# Antibody variants against a YopX domain protein

Our target was the YopX protein domain-containing protein from Bacteroidota: MTPRFKVDFNEWLEDDIVLFSQSDVRKDVYGNEHFLTEGLRIEICEIDYDEAGNRDDLWASGYVTVCNIPNFAYVKWCCKIDNKEVKHIGKAAY

We started from this antibody Fv, numbered sequentially along each chain: VH: QVQLVESGGGVVQPGRSLRLSCAASGFTLGEKSMHWVRQAPGKGLEWVAVILSDGIVIYSVDSVKGRFTISRDNSKNTLFLQMNSLRAEDTAVYYCAKLRFLGRRGSYILVWGQGTTVTVSS VL: QSVLTQPPSVSAAPGQKVTISCSGSSSNIGRNYVSWYQQLPGTAPKLLIYDNNKRASGIPDRFSGSKSGTSTTLGITGLQTGDEADYYCGTFDSSIFGFVFGGGTKLTVL

Co-folded model of the target and the binder:
């Protein structure tokens, strides 16, 4: 099962890069810790809402990669998003 | 229904402080990036600041850095803007806003409140 | 000073058409979808156009949007006196992680 992590998609850069982690360890949405390495397959998500207030969560798949983003050198890990695509998945189950 | 209601505006002298509030309903505010936008009388819209969903990461326009602090209280579903060392150029209607991410990459819709007026004058 | 550049004003007679331009950079319009907002006198802005060219709910098809490179254009045909308003382009700017606006364009319908 591919681990899923919460992110803030406001930090989406370069068409396909989302800032992910300053450290080598991150907890997934279930609270399990993962050691981050280049190429690790992950899912990233963010809670969102439609105008009526119903859940309308954001989701993407991709892999962990070393960031080399100017102005954000303190962020070591990024997520490179498959197909440059973020989807709406309703209320995400965990 | 998603709603945002700003309050806390008023008339103050330069150098004084105000704290604006934004009450959210129809969504959990602490799960989203929240923004402040302002509009000076007769002028255009200016983005002011954002607090990201983790509640820690903040970006703001240079003209307010060191003077304005964006924050939130998740138990009250409320966003705040603490404005210190106010200047005449801070006179504006202040809106809180939420992005809704639609369509493909980078797509944003701002959902706004009705605004609260801050006047800084002697 | 606005991050995105719009003409300060445009005007046309009822029934005519206008276009409003908006210029930005590679960190904003060049990589992110654009929205347009209408602000009627004395009111908060409201969404007209999102995703470059999609109309918000309830917006008539005489409003249109387009984007090319780092520029975007709002088109309004069949002008009505009720269209007299300020119009703003807006988009996310990846270099600041914030939303940015044009300076606004005042539309006068004469």
């Amino acid at each position: 099962m591919t681990p899923r992590f919460k992110v803030d998609f406001n930090e989406w850069l370069e068409d396909d890069i989302v800032l992910f982690s300053q450290s080598d360890v991150r907890k997934d949405v279930y609270g399990n810790e993962h050691f981050l390495t280049e190429g690790l397959r992950i899912e990233i998500c963010e809670i969102d809402y439609d105008e009526a207030g119903n859940r309308d969560d954001l989701w993407a798949s991709g892999y962990v990669t070393v960031c080399n983003i100017p102005n954000f050198a303190y962020v070591k890990w990024c997520c490179k998003i498959d197909n440059k695509e973020v989807k709406h998945i309703g209320k995400a189950a965990y | 229904q998603v709603q945002l209601v700003e309050s806390g505006g008023g008339v103050v002298q330069p150098g004084r402080s105000l704290r604006l509030s934004c009450a959210a309903s129809g969504f959990t505010l602490g799960e989203k990036s929240m923004h402040w936008v302002r509009q000076a009388p007769g002028k255009g819209l200016e983005w002011v600041a954002v607090i990201l969903s983790d509640g820690i990461v903040i970006y703001s326009v240079d003209s307010v850095k060191g003077r304005f602090t964006i924050s939130r209280d998740n138990s009250k579903n409320t966003l705040f803007l603490q404005m210190n060392s106010l200047r005449a150029e801070d006179t504006a209607v202040y809106y809180c806003a939420k992005l809704r991410f639609l369509g493909r990459r980078g797509s944003y819709i701002l959902v706004w409140g009705q605004g609260t007026t801050v006047t800084v004058s002697s | 000073q606005s991050v995105l550049t719009q003409p300060p004003s445009v005007s046309a007679a009822p029934g005519q058409k206008v276009t409003i331009s908006c210029s930005g950079s590679s960190s904003n319009i060049g990589r992110n979808y654009v929205s347009w907002y209408q602000q009627l006198p004395g009111t908060a802005p409201k969404l007209l156009i999102y995703d470059n060219n999609k109309r918000a709910s309830g917006i008539p098809d005489r409003f249109s949007g387009s984007k090319s490179g780092t520029s975007t254009t709002l088109g309004i045909t069949g002008l009505q006196t009720g269209d007299e308003a300020d119009y703003y382009c807006g988009t996310f700017d990846s270099s600041i992680f914030g939303f940015v606006f044009g300076g606004g364009t005042k539309l006068t319908v004469l």

Every structure and binding outcome here was computed, and none was measured.

## The heavy-chain loops and the acidic surface

We began with heavy T28->Q/K32->Y. T28 had no steady contact, while K32 formed salt bridges with target E46 and D48 and hydrogen-bonded to the I47 backbone. So altered, the antibody was predicted to bind far less readily. No reliable pose emerged; losing a positive charge beside two acids was a plausible cause.

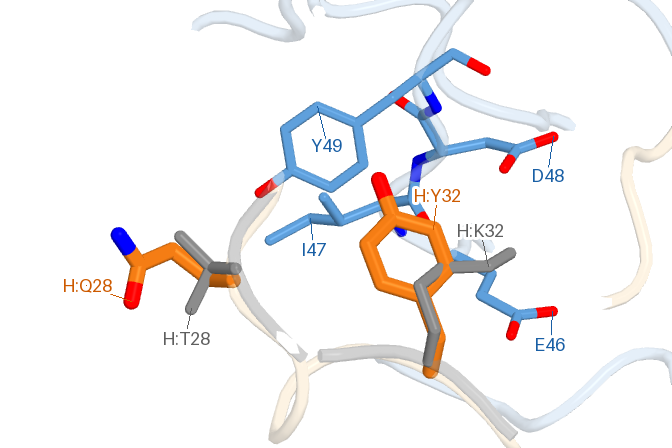
Heavy T28->Q/K32->Y laid onto the earlier pose near target E46, I47 and D48, with old side chains gray, new ones orange and target residues blue. Dashes in these pictures mark polar contacts in a single prediction; the text follows the consensus of the predictions, so the two can differ.

Next came heavy L52->E/L99->S, replacing leucines that rested against target E11 and N10, respectively. Predicted binding deteriorated sharply. The antibody could not be placed with confidence, perhaps because the new glutamate repelled target E11.

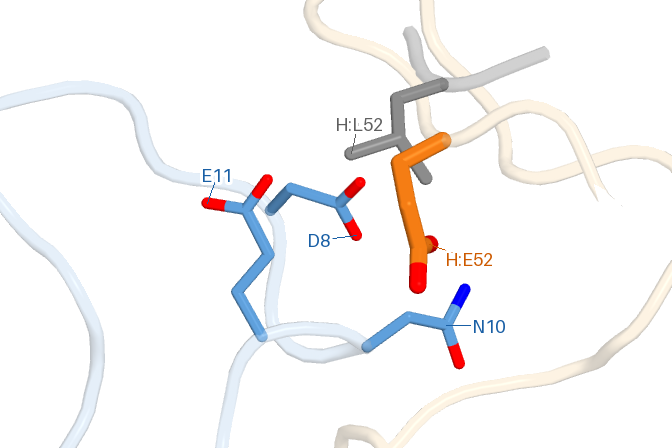
Heavy L52->E near target D8, N10 and E11.

Heavy F27->T/S33->Y changed a ring lying against target Y49 and a serine hydrogen-bonded to target D8. This mutant was modelled as much weaker than the baseline. Its pose was uncertain, but tyrosine may have been too large for the serine's place.

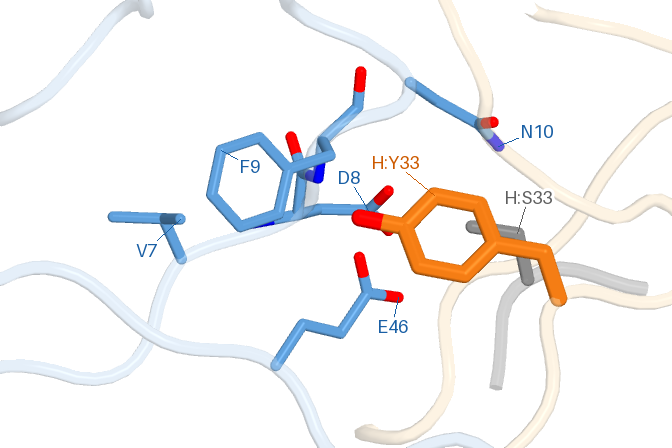
Heavy S33->Y laid onto the earlier pose near target D8, N10 and E46.

What about heavy G106->I with light F97->Y? The glycine had no steady partner; the phenylalanine touched target E11, L13, L19 and F72. The target was expected to find this a looser partner. Heavy I106 reached target W12, but light Y97, now against target L13, I69 and F72, had left E11 and L19. Its hydroxyl may have suited that largely hydrophobic patch poorly.

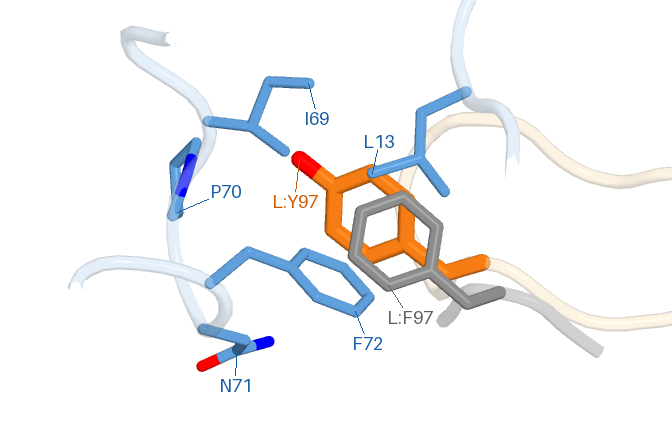
Light F97->Y near target L13, I69 and F72, with the old binder laid onto the new pose.

In heavy G26->N/S33->R, the glycine had grazed target Y49, and the serine had bonded to target D8. The antibody was now predicted to bind much less readily. No dependable pose appeared. Arginine's charge should have suited the nearby acids, so bulk was again a suspect.

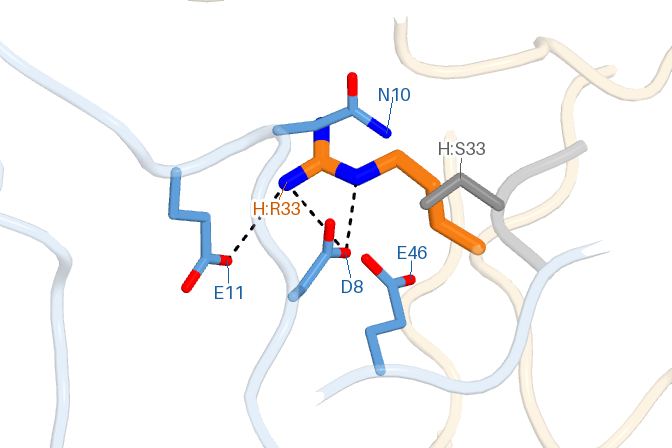
Heavy S33->R near target D8, E11 and E46.

Heavy Y59->H/Y108->W replaced one tyrosine against target F72 and another brushing F9 and N10. Computed binding deteriorated. Heavy W108 hydrogen-bonded to target N10, but heavy H59 only skimmed target N71 and F72, so the lost aromatic packing may have outweighed the gain.

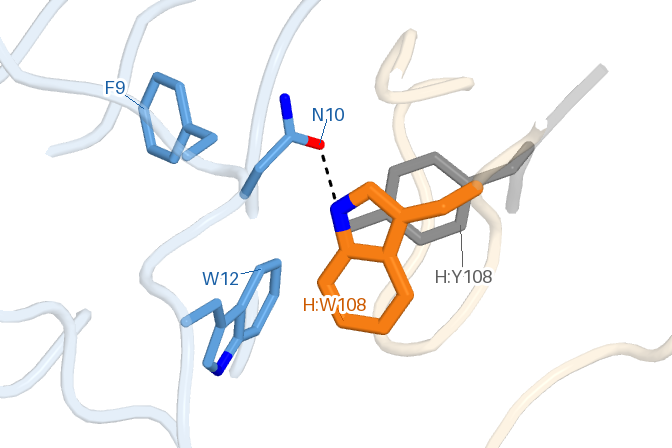
Heavy Y108->W near target F9, N10 and W12.

Heavy S33->P/R105->Y changed the partner of target D8 along with an arginine that touched target W12 and formed a salt bridge with D15. This was by far the weaker binder in the prediction. Its placement was unresolved, though proline could not have donated the serine's hydrogen bond, nor tyrosine kept the bridge.

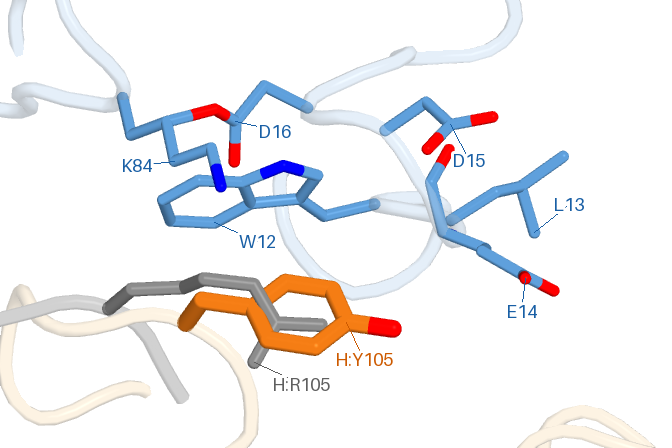
Heavy R105->Y near target W12 and D15.

Heavy S53->G with light F92->Y altered residues that only brushed target D8 and N10, respectively. The modelled result was a far looser partner. There was no trustworthy pose, and such faint contacts did not explain the loss.

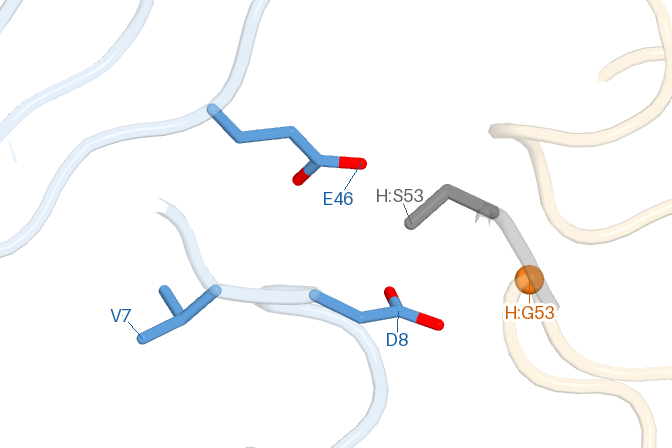
Heavy S53->G near target V7, D8 and E46.

## Heavy CDR-H2 and CDR-H3

Heavy S53->G/R100->K paired that glycine with a lysine. R100 had formed a salt bridge with target D56, touched D50 and hydrogen-bonded to the Y49 backbone. With these mutations, the antibody was predicted to bind far less readily. Without a settled pose, this mutant alone could not tell us why.

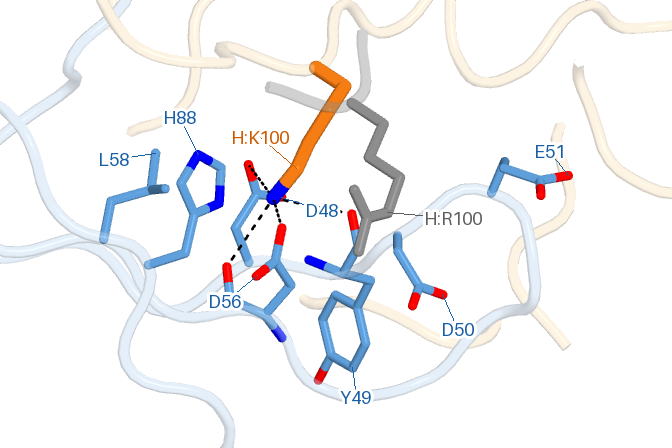
Heavy R100->K near target Y49, D50 and D56.

Heavy V57->P/R100->K combined the same lysine with a change at a valine lacking steady contacts. Predicted binding improved greatly, and this became the baseline. Heavy K100 bridged both target D48 and D56, bonded to the D56 backbone and lay against Y49, while heavy P57 met target Y74. The double bridge, a stiffer loop or both may have helped. Lysine was evidently acceptable here, which cast suspicion on heavy S53->G in the previous mutant.

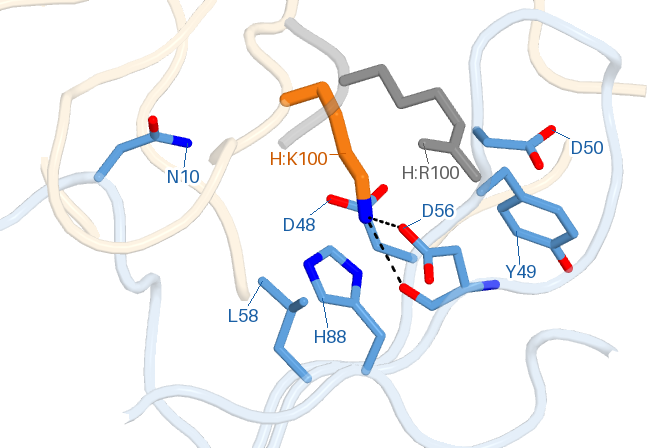
Heavy R100->K near target D48, Y49 and D56.

Then came heavy S53->G with light F92->H. In this baseline, the serine hydrogen-bonded to target E11 through both backbone and side chain, and the phenylalanine touched target W12. The mutant was computed to be much weaker. Histidine kept the W12 contact, but glycine kept only the backbone bond, suggesting that serine's hydroxyl or its restraint on the loop mattered.

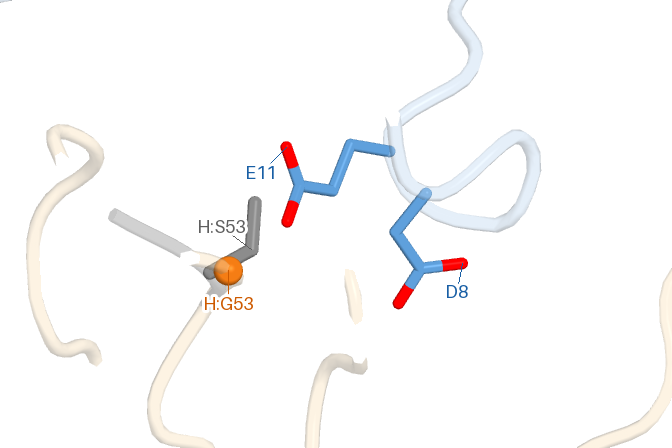
Heavy S53->G near target D8 and E11.

Heavy D54->V/L102->R replaced an aspartate with no steady contact and a leucine grazing target H88. The target was expected to find this a tighter partner, and both mutations joined the baseline. Heavy V54 packed against target L19 and F20, its backbone bonding to Q22. Heavy R102 only brushed target D56 and H88, and heavy R105 lost its bridge to target D15. The new hydrophobic packing, or a more positive charge facing an acidic target, could have explained the gain.

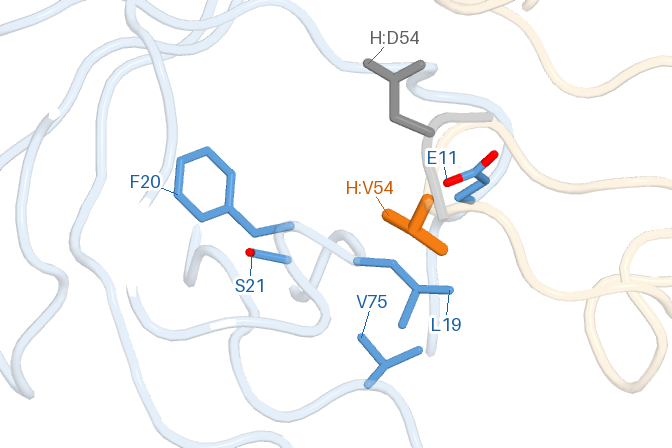
Heavy D54->V near target E11, L19 and F20.

## Around target E11 and L19

Heavy L52->Y/L110->N changed leucines lying against target E11 and E51, respectively. The antibody was now predicted to bind much less readily. The tyrosine added target L19 and F72, but the asparagine left E51, and heavy V54 and I56 lost their contacts with target Q22. The larger ring may have displaced its own loop.

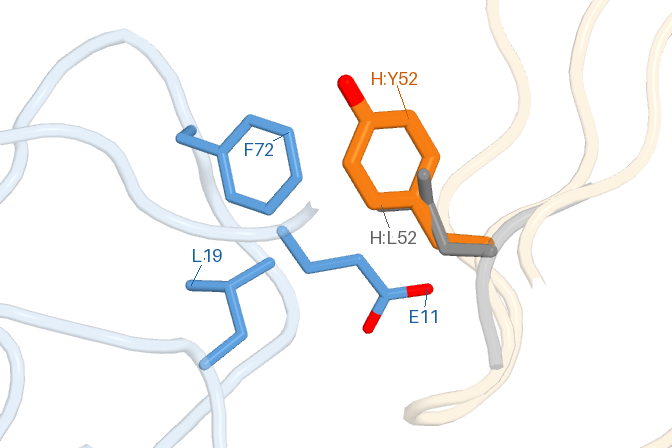
Heavy L52->Y near target E11, L19 and F72.

Heavy L52->G/S53->L altered two partners of target E11. Modelled binding deteriorated steeply. Glycine hardly reached E11, and leucine, though touching target V7 and D8, kept only the backbone bond to it. A poorer side-chain fit around E11 was a likely reason.

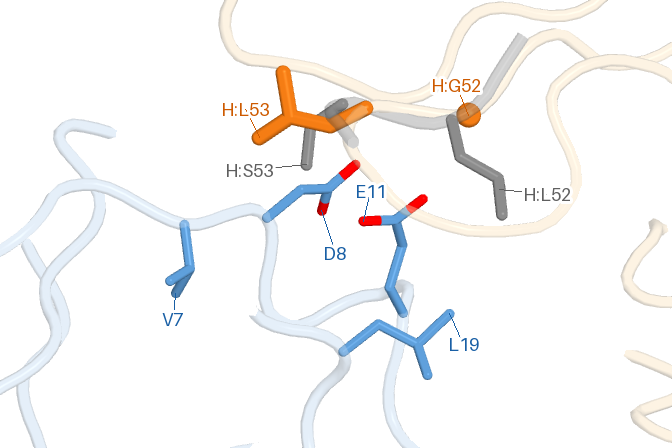
Heavy L52->G/S53->L near target V7, D8 and E11.

Heavy R102->K with light F97->H changed an arginine skimming target D56 and H88 and a ring contacting target N10, E11, L13, L19 and F72. The mutant was predicted to be weaker than the baseline. Lysine still grazed H88, while histidine retained only L13 and F72. As with tyrosine, a more polar ring seemed to suit this patch less well.

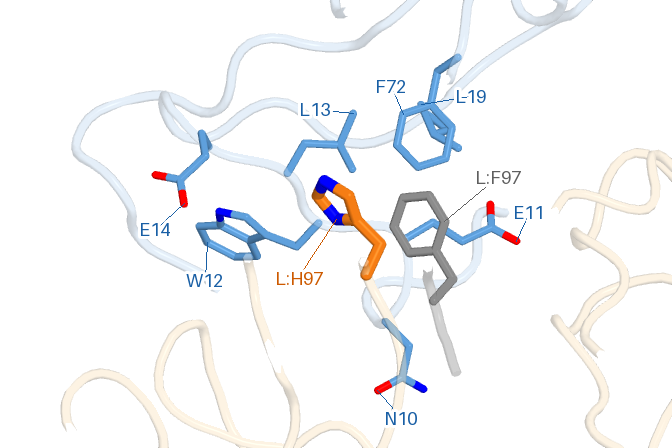
Light F97->H near target E11, L13, L19 and F72.

## Around target D56 and L58

Heavy G26->Y/K100->L replaced the glycine near target Y49 and the lysine bridging target D48 and D56. The prediction was a far looser partner. The tyrosine's backbone bonded to Y49, but leucine merely rested against target E51. Losing the salt bridges probably dominated.

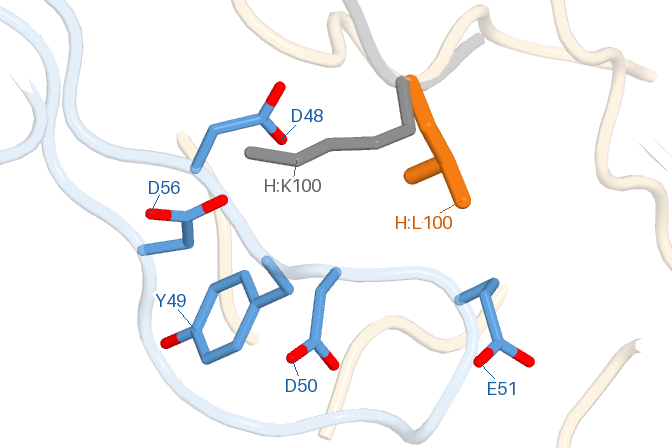
Heavy K100->L near target D48, E51 and D56.

In heavy F101->Y/R102->G, the phenylalanine had nestled among target F9, N10, W12, L58 and V86, and the arginine had brushed D56 and H88. The antibody was predicted to bind about as before, so the baseline stood. Tyrosine kept those ring contacts, and the new residues made backbone hydrogen bonds to target N10 and H88, respectively. The site apparently had room for a hydroxyl, though opposing effects could have cancelled.

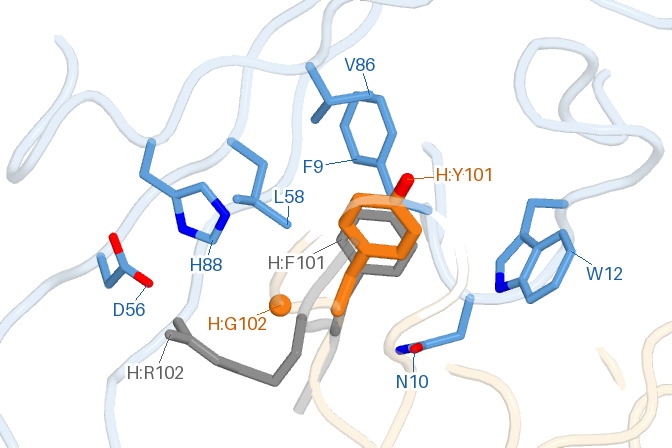
Heavy F101->Y/R102->G near target N10, W12, L58 and H88.

## The whole interface

The best design carried heavy D54->V/V57->P/R100->K/L102->R and was predicted to bind far better than the start: VH: QVQLVESGGGVVQPGRSLRLSCAASGFTLGEKSMHWVRQAPGKGLEWVAVILSVGIPIYSVDSVKGRFTISRDNSKNTLFLQMNSLRAEDTAVYYCAKLKFRGRRGSYILVWGQGTTVTVSS VL: QSVLTQPPSVSAAPGQKVTISCSGSSSNIGRNYVSWYQQLPGTAPKLLIYDNNKRASGIPDRFSGSKSGTSTTLGITGLQTGDEADYYCGTFDSSIFGFVFGGGTKLTVL

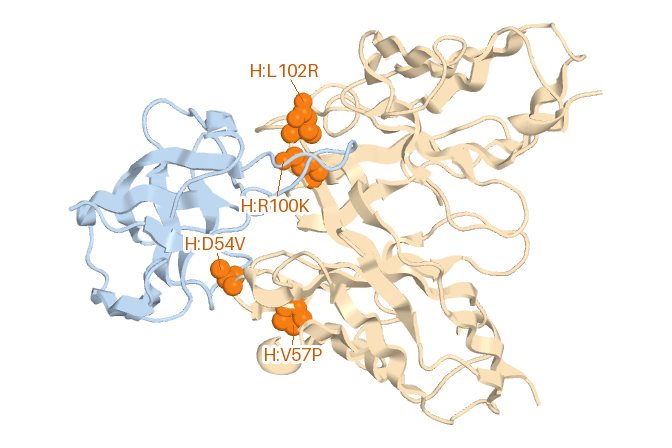
The final complex, with the target pale blue, the binder pale orange and side chains that differ from the start as orange spheres.

So what did this target want? Mutations came in pairs, so each preference remained an inference. The predictions favored positive side chains facing target E46, D48 and D56, supplied by heavy K32, K98 and K100. They favored an aromatic ring at heavy 101 against target W12, L58 and V86, and phenylalanine at light 97 against target L13, L19 and F72. Around target D8 and E11, they preferred small hydrogen-bonding serines at heavy 33 and 53 and leucine at heavy 52, with valine at heavy 54 reaching target L19 and F20.

They argued against removing the charge at heavy 32 or 100, putting bulk or proline at heavy 33, replacing heavy L52 or S53, and making the ring at light 97 more polar.